Q: The target is a bacterial 4Fe-4S dicluster domain-containing protein: MDRSTEPDAPKKTPATIAIREEWCKGCEFCVTYCPREVLAMQGSLAVAVKPEQCTRCQICVWICPDFAIKVT
The starting binder is a nanobody, numbered sequentially: QVQLVESGGGLVQAGGSLRLSCAASRRDSNVILMAWFRQAPGKEREFVAKIIVKYGVTTYGDSVKGRFTISRDNAEYLVYLQMDSLKPEDTAVYYCAAIYRDYDGGYRYYYKYWGQGTQVTVSS

Predicted structure:
Amino acid sequence: MDRSTEPDAPKKTPATIAIREEWCKGCEFCVTYCPREVLAMQGSLAVAVKPEQCTRCQICVWICPDFAIKVT
Amino acid sequence: QVQLVESGGGLVQAGGSLRLSCAASRRDSNVILMAWFRQAPGKEREFVAKIIVKYGVTTYGDSVKGRFTISRDNAEYLVYLQMDSLKPEDTAVYYCAAIYRDYDGGYRYYYKYWGQGTQVTVSS
């Protein structure tokens, strides 16, 4: 991520946030570090609950130790 | 705002070891993650290792797991990559990266910084 990922006005199209369930181990790091509270835990699985708030900053992708998350 | 400077690269024979260091110009608790990547000529940049600073959790790329170790000095702004059992395939420019969190008006922002790279060459 670089400075071009600074929060902007919400984009017209919501971000696509893919989480691979079989890879997610429930560590909660992505939820902890999301600056817009886009992600939450549902049981042991991270899920996108407010995808429209996502700024595509990619922190959750970088922080995930299991590489379970992709944001486009 | 943050400069990352790698050091410790060089020429080494296969089977040898090197230790890379990455020095950050900013020393505070807002560093979230530090990582190493590498890029060989004609290839895409490849993830090598990362450490989540708050938790000390380390993750390695499959091609280096068991041979490389990322670590951080808690009293310093340094991160290290210990590279053992080096192979010619490890030849690349190695880049340090870091993610810092900053605050502005109550909002969190994340910034990614890259070093300029240090060359590692492993001869047969």

A: All structures and binding effects here are computed, not measured, and could be mistaken.

Q: Y110I in the binder: good idea or bad idea for binding?

A: Bad idea; predicted binding drops. Y110, in CDR3, hydrogen-bonds to the backbone of target Y33 and rests against target Y33, P35 and I59. Isoleucine cannot make that bond, which may be why the mutant has no reliable pose.

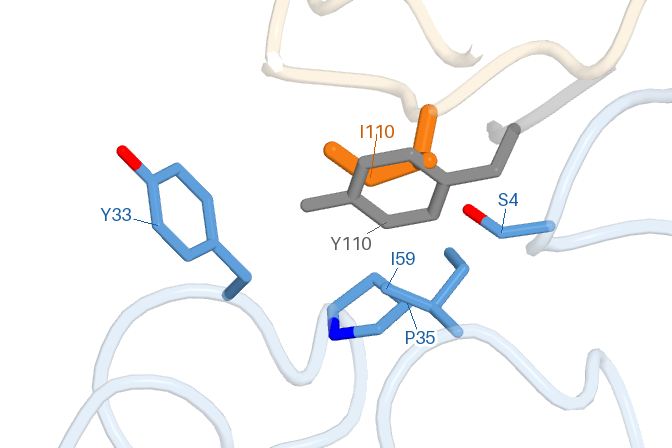
Y110I, with the old side chain in gray, the new one in orange and target S4, Y33, P35 and I59 in blue. Each close-up shows one of several predicted models, with close polar atoms joined by dashes; some don't hold up in repeat predictions, and the text doesn't count them.

Q: If Y109H went into the binder, would the complex be more or less stable?

A: Less stable, as modelled. CDR3's Y109 lies against target P7. Histidine is smaller and more polar, so it may suit proline less well, but the mutant's placement is uncertain.

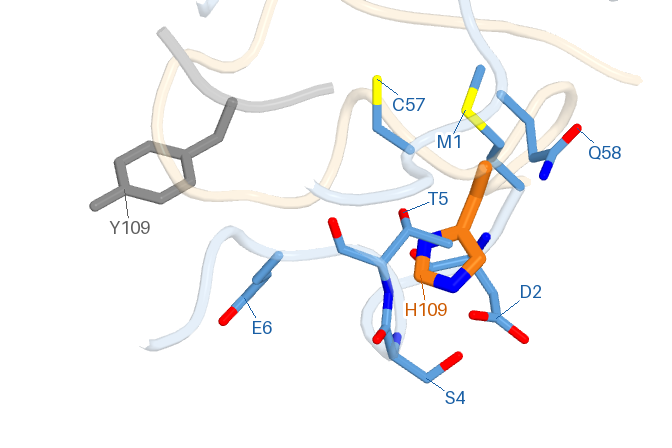
Y109H laid onto the earlier pose, near target residues including E6, C57 and Q58.

Q: Should I expect Y110F to boost binding?

A: No, expect a decline. Phenylalanine keeps the packing on target Y33, P35 and I59 but loses the hydrogen bond. Binder Y55, R108 and Y109 also lose contact with target Y33, P35 and P7, respectively. The hydroxyl seems to anchor this pose.

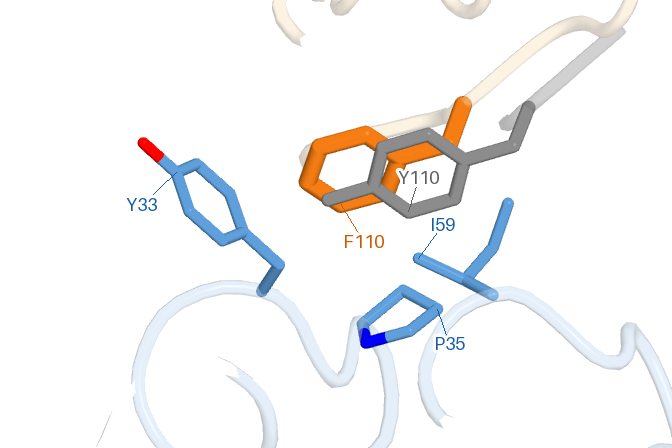
Y110F beside target Y33, P35 and I59.

Q: What's the binding outcome of V57I?

A: A predicted reduction. V57, in CDR2, sits against target F29. Isoleucine adds just one carbon, yet no dependable pose emerges, suggesting little spare room.

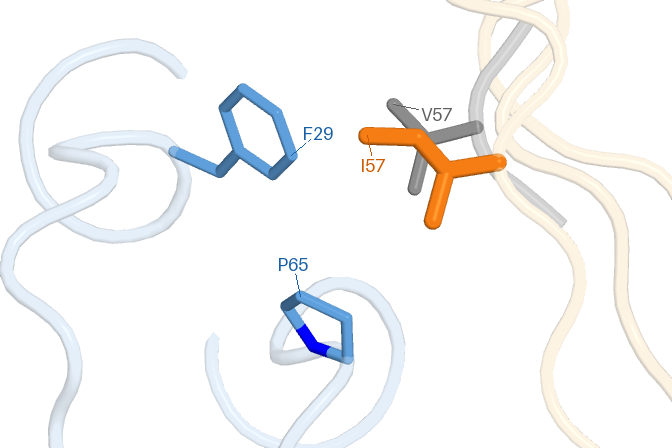
V57I beside target F29 and P65.

Q: Gain, loss or no change from V57S?

A: A computed loss, again without a trustworthy pose. Small, polar serine probably cannot replace valine's hydrophobic contact with target F29.

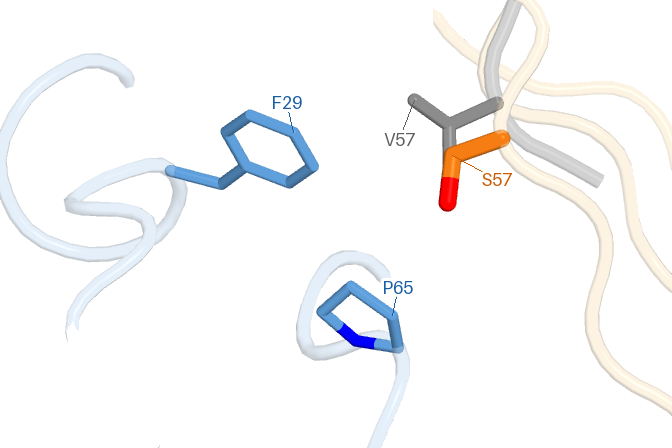
V57S near target F29 and P65.

Q: True or false: L33F would outperform the running best in binding the target.

A: False, it is predicted to underperform. CDR1's L33 nestles against target W62 and I63. A rigid ring may be too bulky there, though the mutant's pose is too uncertain to tell.

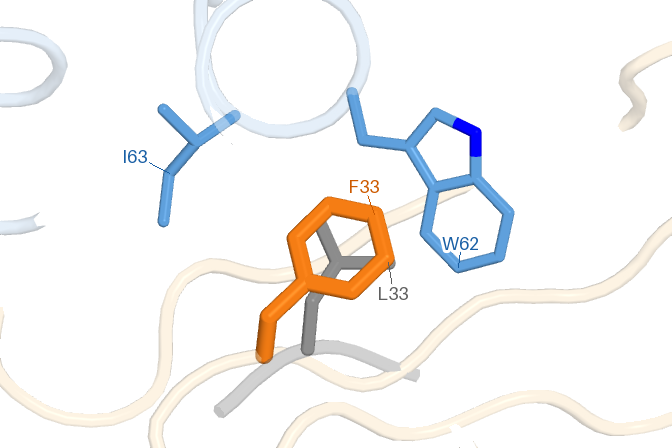
L33F beside target W62 and I63.

Q: Is V57L a good or bad idea?

A: Bad idea; modelled affinity falls, and the docking is unresolved. Leucine is hydrophobic too, so the contact with target F29 appears to depend on valine's compact shape.

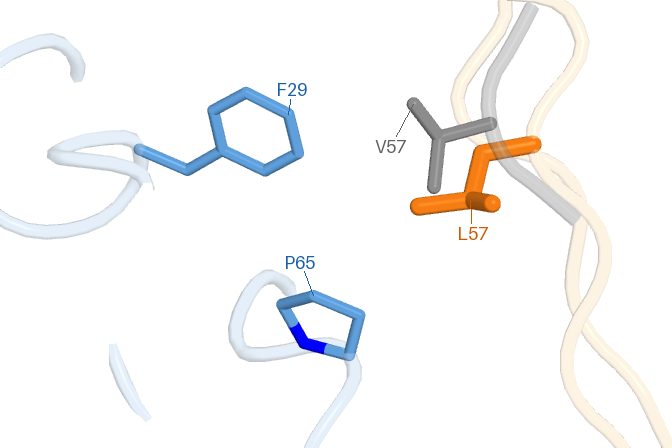
V57L next to target F29 and P65.

Q: Would Y55D make the complex more or less stable?

A: Far less stable, by prediction, with no convincing pose. CDR2's Y55 leans on the aromatic rings of target F29 and Y33. Aspartate likely hurts by removing that packing and placing a charge against a nonpolar surface.

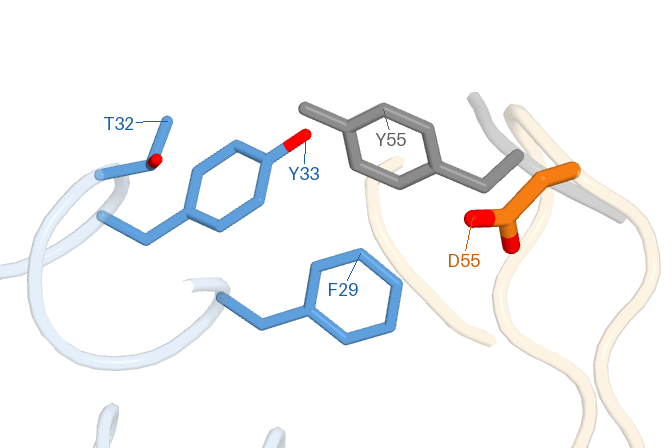
Y55D beside target F29, T32 and Y33.

Q: Should I expect a boost from Y111F?

A: Yes, a boost is predicted, and this becomes the running best. CDR3's Y111 touches target R3 and E6, whereas F111 meets target W62 in a shifted pose. Without the hydroxyl, the ring may prefer that hydrophobic partner.

Binder I32 gains contact with target I63, binder F47 reaches target W62, and binder T59 hydrogen-bonds to the backbone of target P65. In exchange, binder L33 and A97 leave target W62, and binder R108 loses its bond to the backbone of target C34.

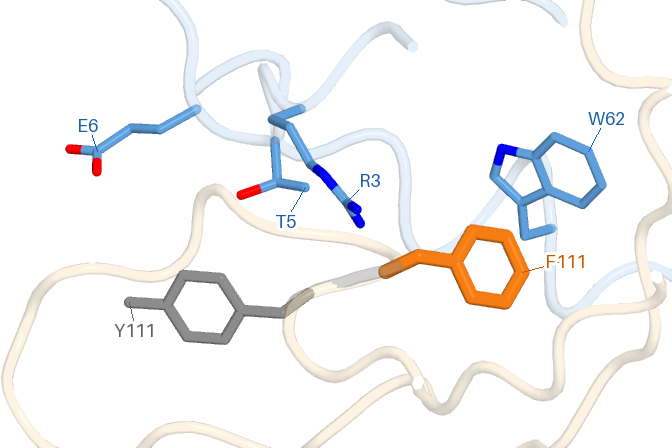
Y111F with target R3, T5, E6 and W62.

Q: What does I52F do to binding?

A: It brings a large predicted reduction. CDR2's I52 fits against target F29 and I63. Phenylalanine plausibly overfills that space, although no reliable pose is available to confirm it.

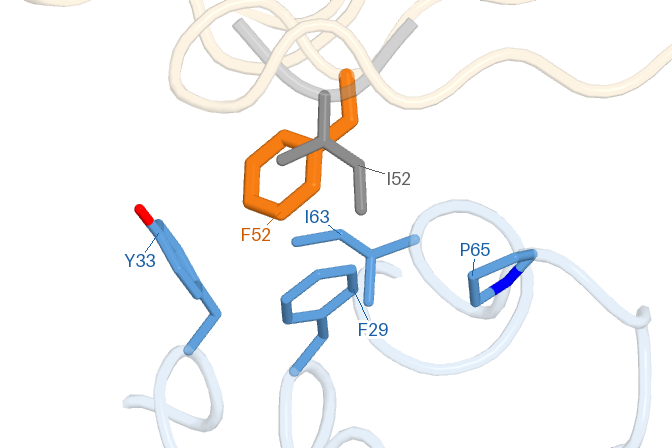
I52F among target F29, Y33, I63 and P65.

Q: Gain, loss or no change from Y110I, now on top of Y111F?

A: A predicted gain, and the running best becomes Y110I/Y111F. In the shifted pose, binder Y110 lies against target Q58 and W62, with no bond to target Y33. Isoleucine keeps both contacts and adds target I59. The edit that hurt earlier probably helps now because there is no hydrogen bond to sacrifice.

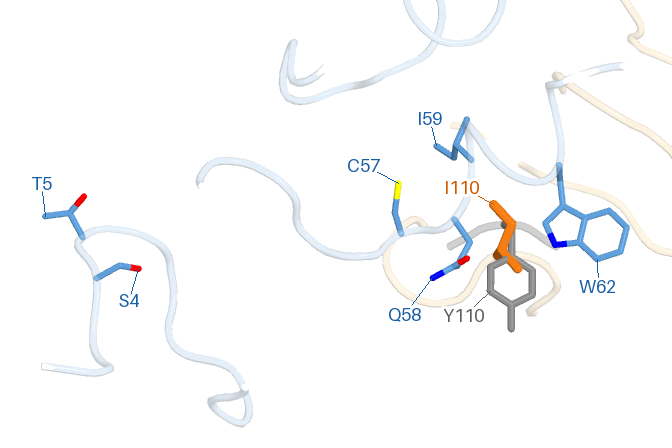
Y110I with target residues including Q58, I59 and W62.

Q: True or false: K50V would outperform the running best.

A: False, it is expected to fall far short. CDR2's K50 hydrogen-bonds to the backbone of target W62 and C64 and contacts target F67. Valine makes neither bond and touches only target I63. The pose moves: binder I52 gains target Y33, but binder F47, Y55 and V57 lose target F67, Y33 and P65, respectively. Lysine's amine seems to pin the interface in place.

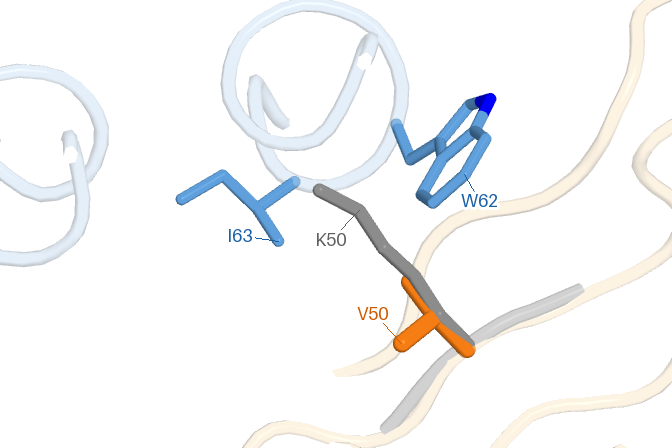
K50V near target W62 and I63, with the old binder laid onto the new pose.

Q: Y103I: good idea or bad idea?

A: Neither, really. Predicted binding holds steady, and the running best stays. CDR3's Y103 has no consistent target contact, and isoleucine only grazes target I59, apparently too lightly to matter.

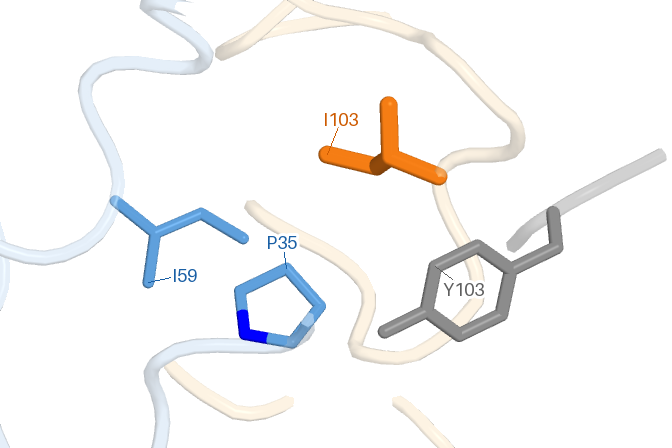
Y103I near target P35 and I59.

Q: With K50Y, would the complex be more or less stable?

A: Much less stable, as computed, and without a settled pose. Tyrosine can donate a hydrogen bond, but its stiff ring probably cannot mimic lysine's flexible reach to the backbone of target W62 and C64.

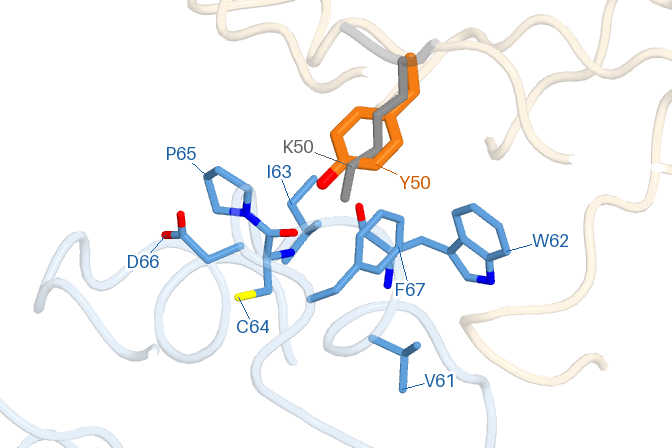
K50Y laid onto the earlier pose, near target residues including W62, C64 and F67.

Q: Should I expect V57S to boost binding in the current background?

A: No, expect a decline here too. Binder V57 now contacts both F29 and P65 on the target, and serine only brushes them, presumably giving up useful hydrophobic packing.

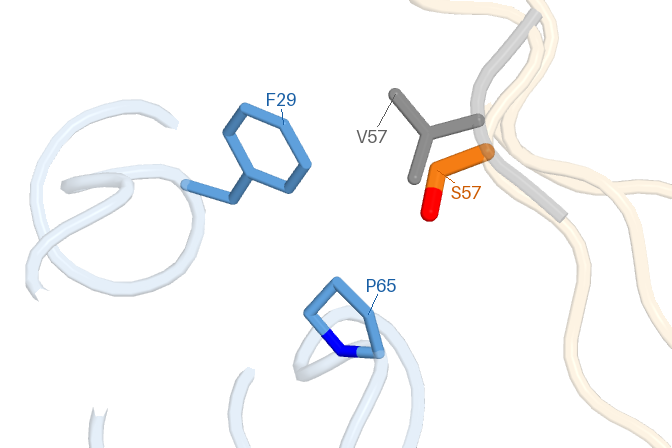
V57S with target F29 and P65.

Q: What's the binding outcome of V31L?

A: A predicted improvement, so the edit is kept. Neither valine nor leucine at this CDR1 position touches the target consistently, so the contacts don't explain the gain.

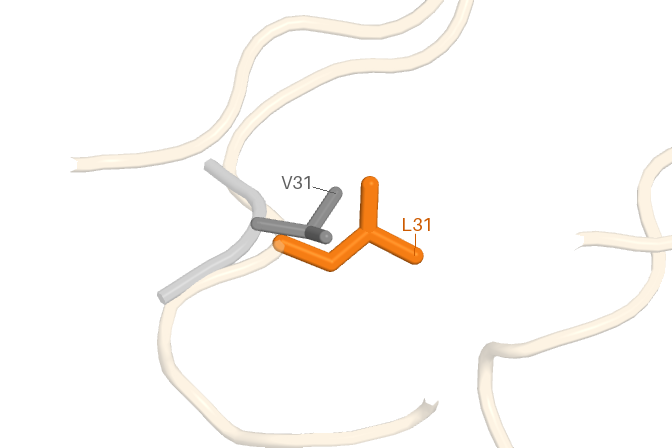
V31L, with no target residue close enough to be drawn.

Q: Which design is best overall?

A: V31L/Y110I/Y111F, which has a confidently modelled interface and is predicted to bind far better than the start: QVQLVESGGGLVQAGGSLRLSCAASRRDSNLILMAWFRQAPGKEREFVAKIIVKYGVTTYGDSVKGRFTISRDNAEYLVYLQMDSLKPEDTAVYYCAAIYRDYDGGYRYIFKYWGQGTQVTVSS

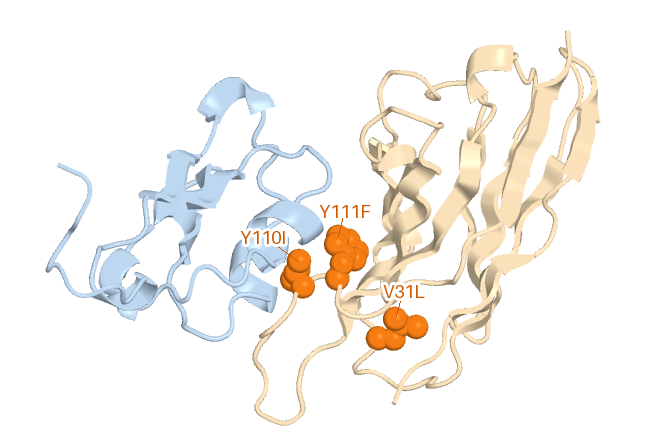
The final complex, with the target in pale blue, the binder in pale orange and the changed side chains as orange spheres.

Q: What does this target want from a binder?

A: The predictions favor close hydrophobic packing on the target's helical F29, Y33, I59, W62 and I63 and the loop residues P65 and F67. Target W62 is the hub, contacted by binder F37, F47, K50, I99, I110 and F111. Binder Y107 covers target P35, C57 and I59, though it was never varied.

On the binder, they favor lysine at 50 to hydrogen-bond to the target's backbone, supported by T59's bond to target P65. They also favor tyrosine at 55 against the target's aromatic rings, and snug aliphatic side chains in L33, I52 and V57. Phenylalanine is preferred at 111, and isoleucine at 110 only once F111 is present. Leucine at 31 helps for unclear reasons.

The edits to avoid are valine or tyrosine at 50, aspartate at 55, phenylalanine at 33 or 52, and either extra bulk or a small polar side chain at 57.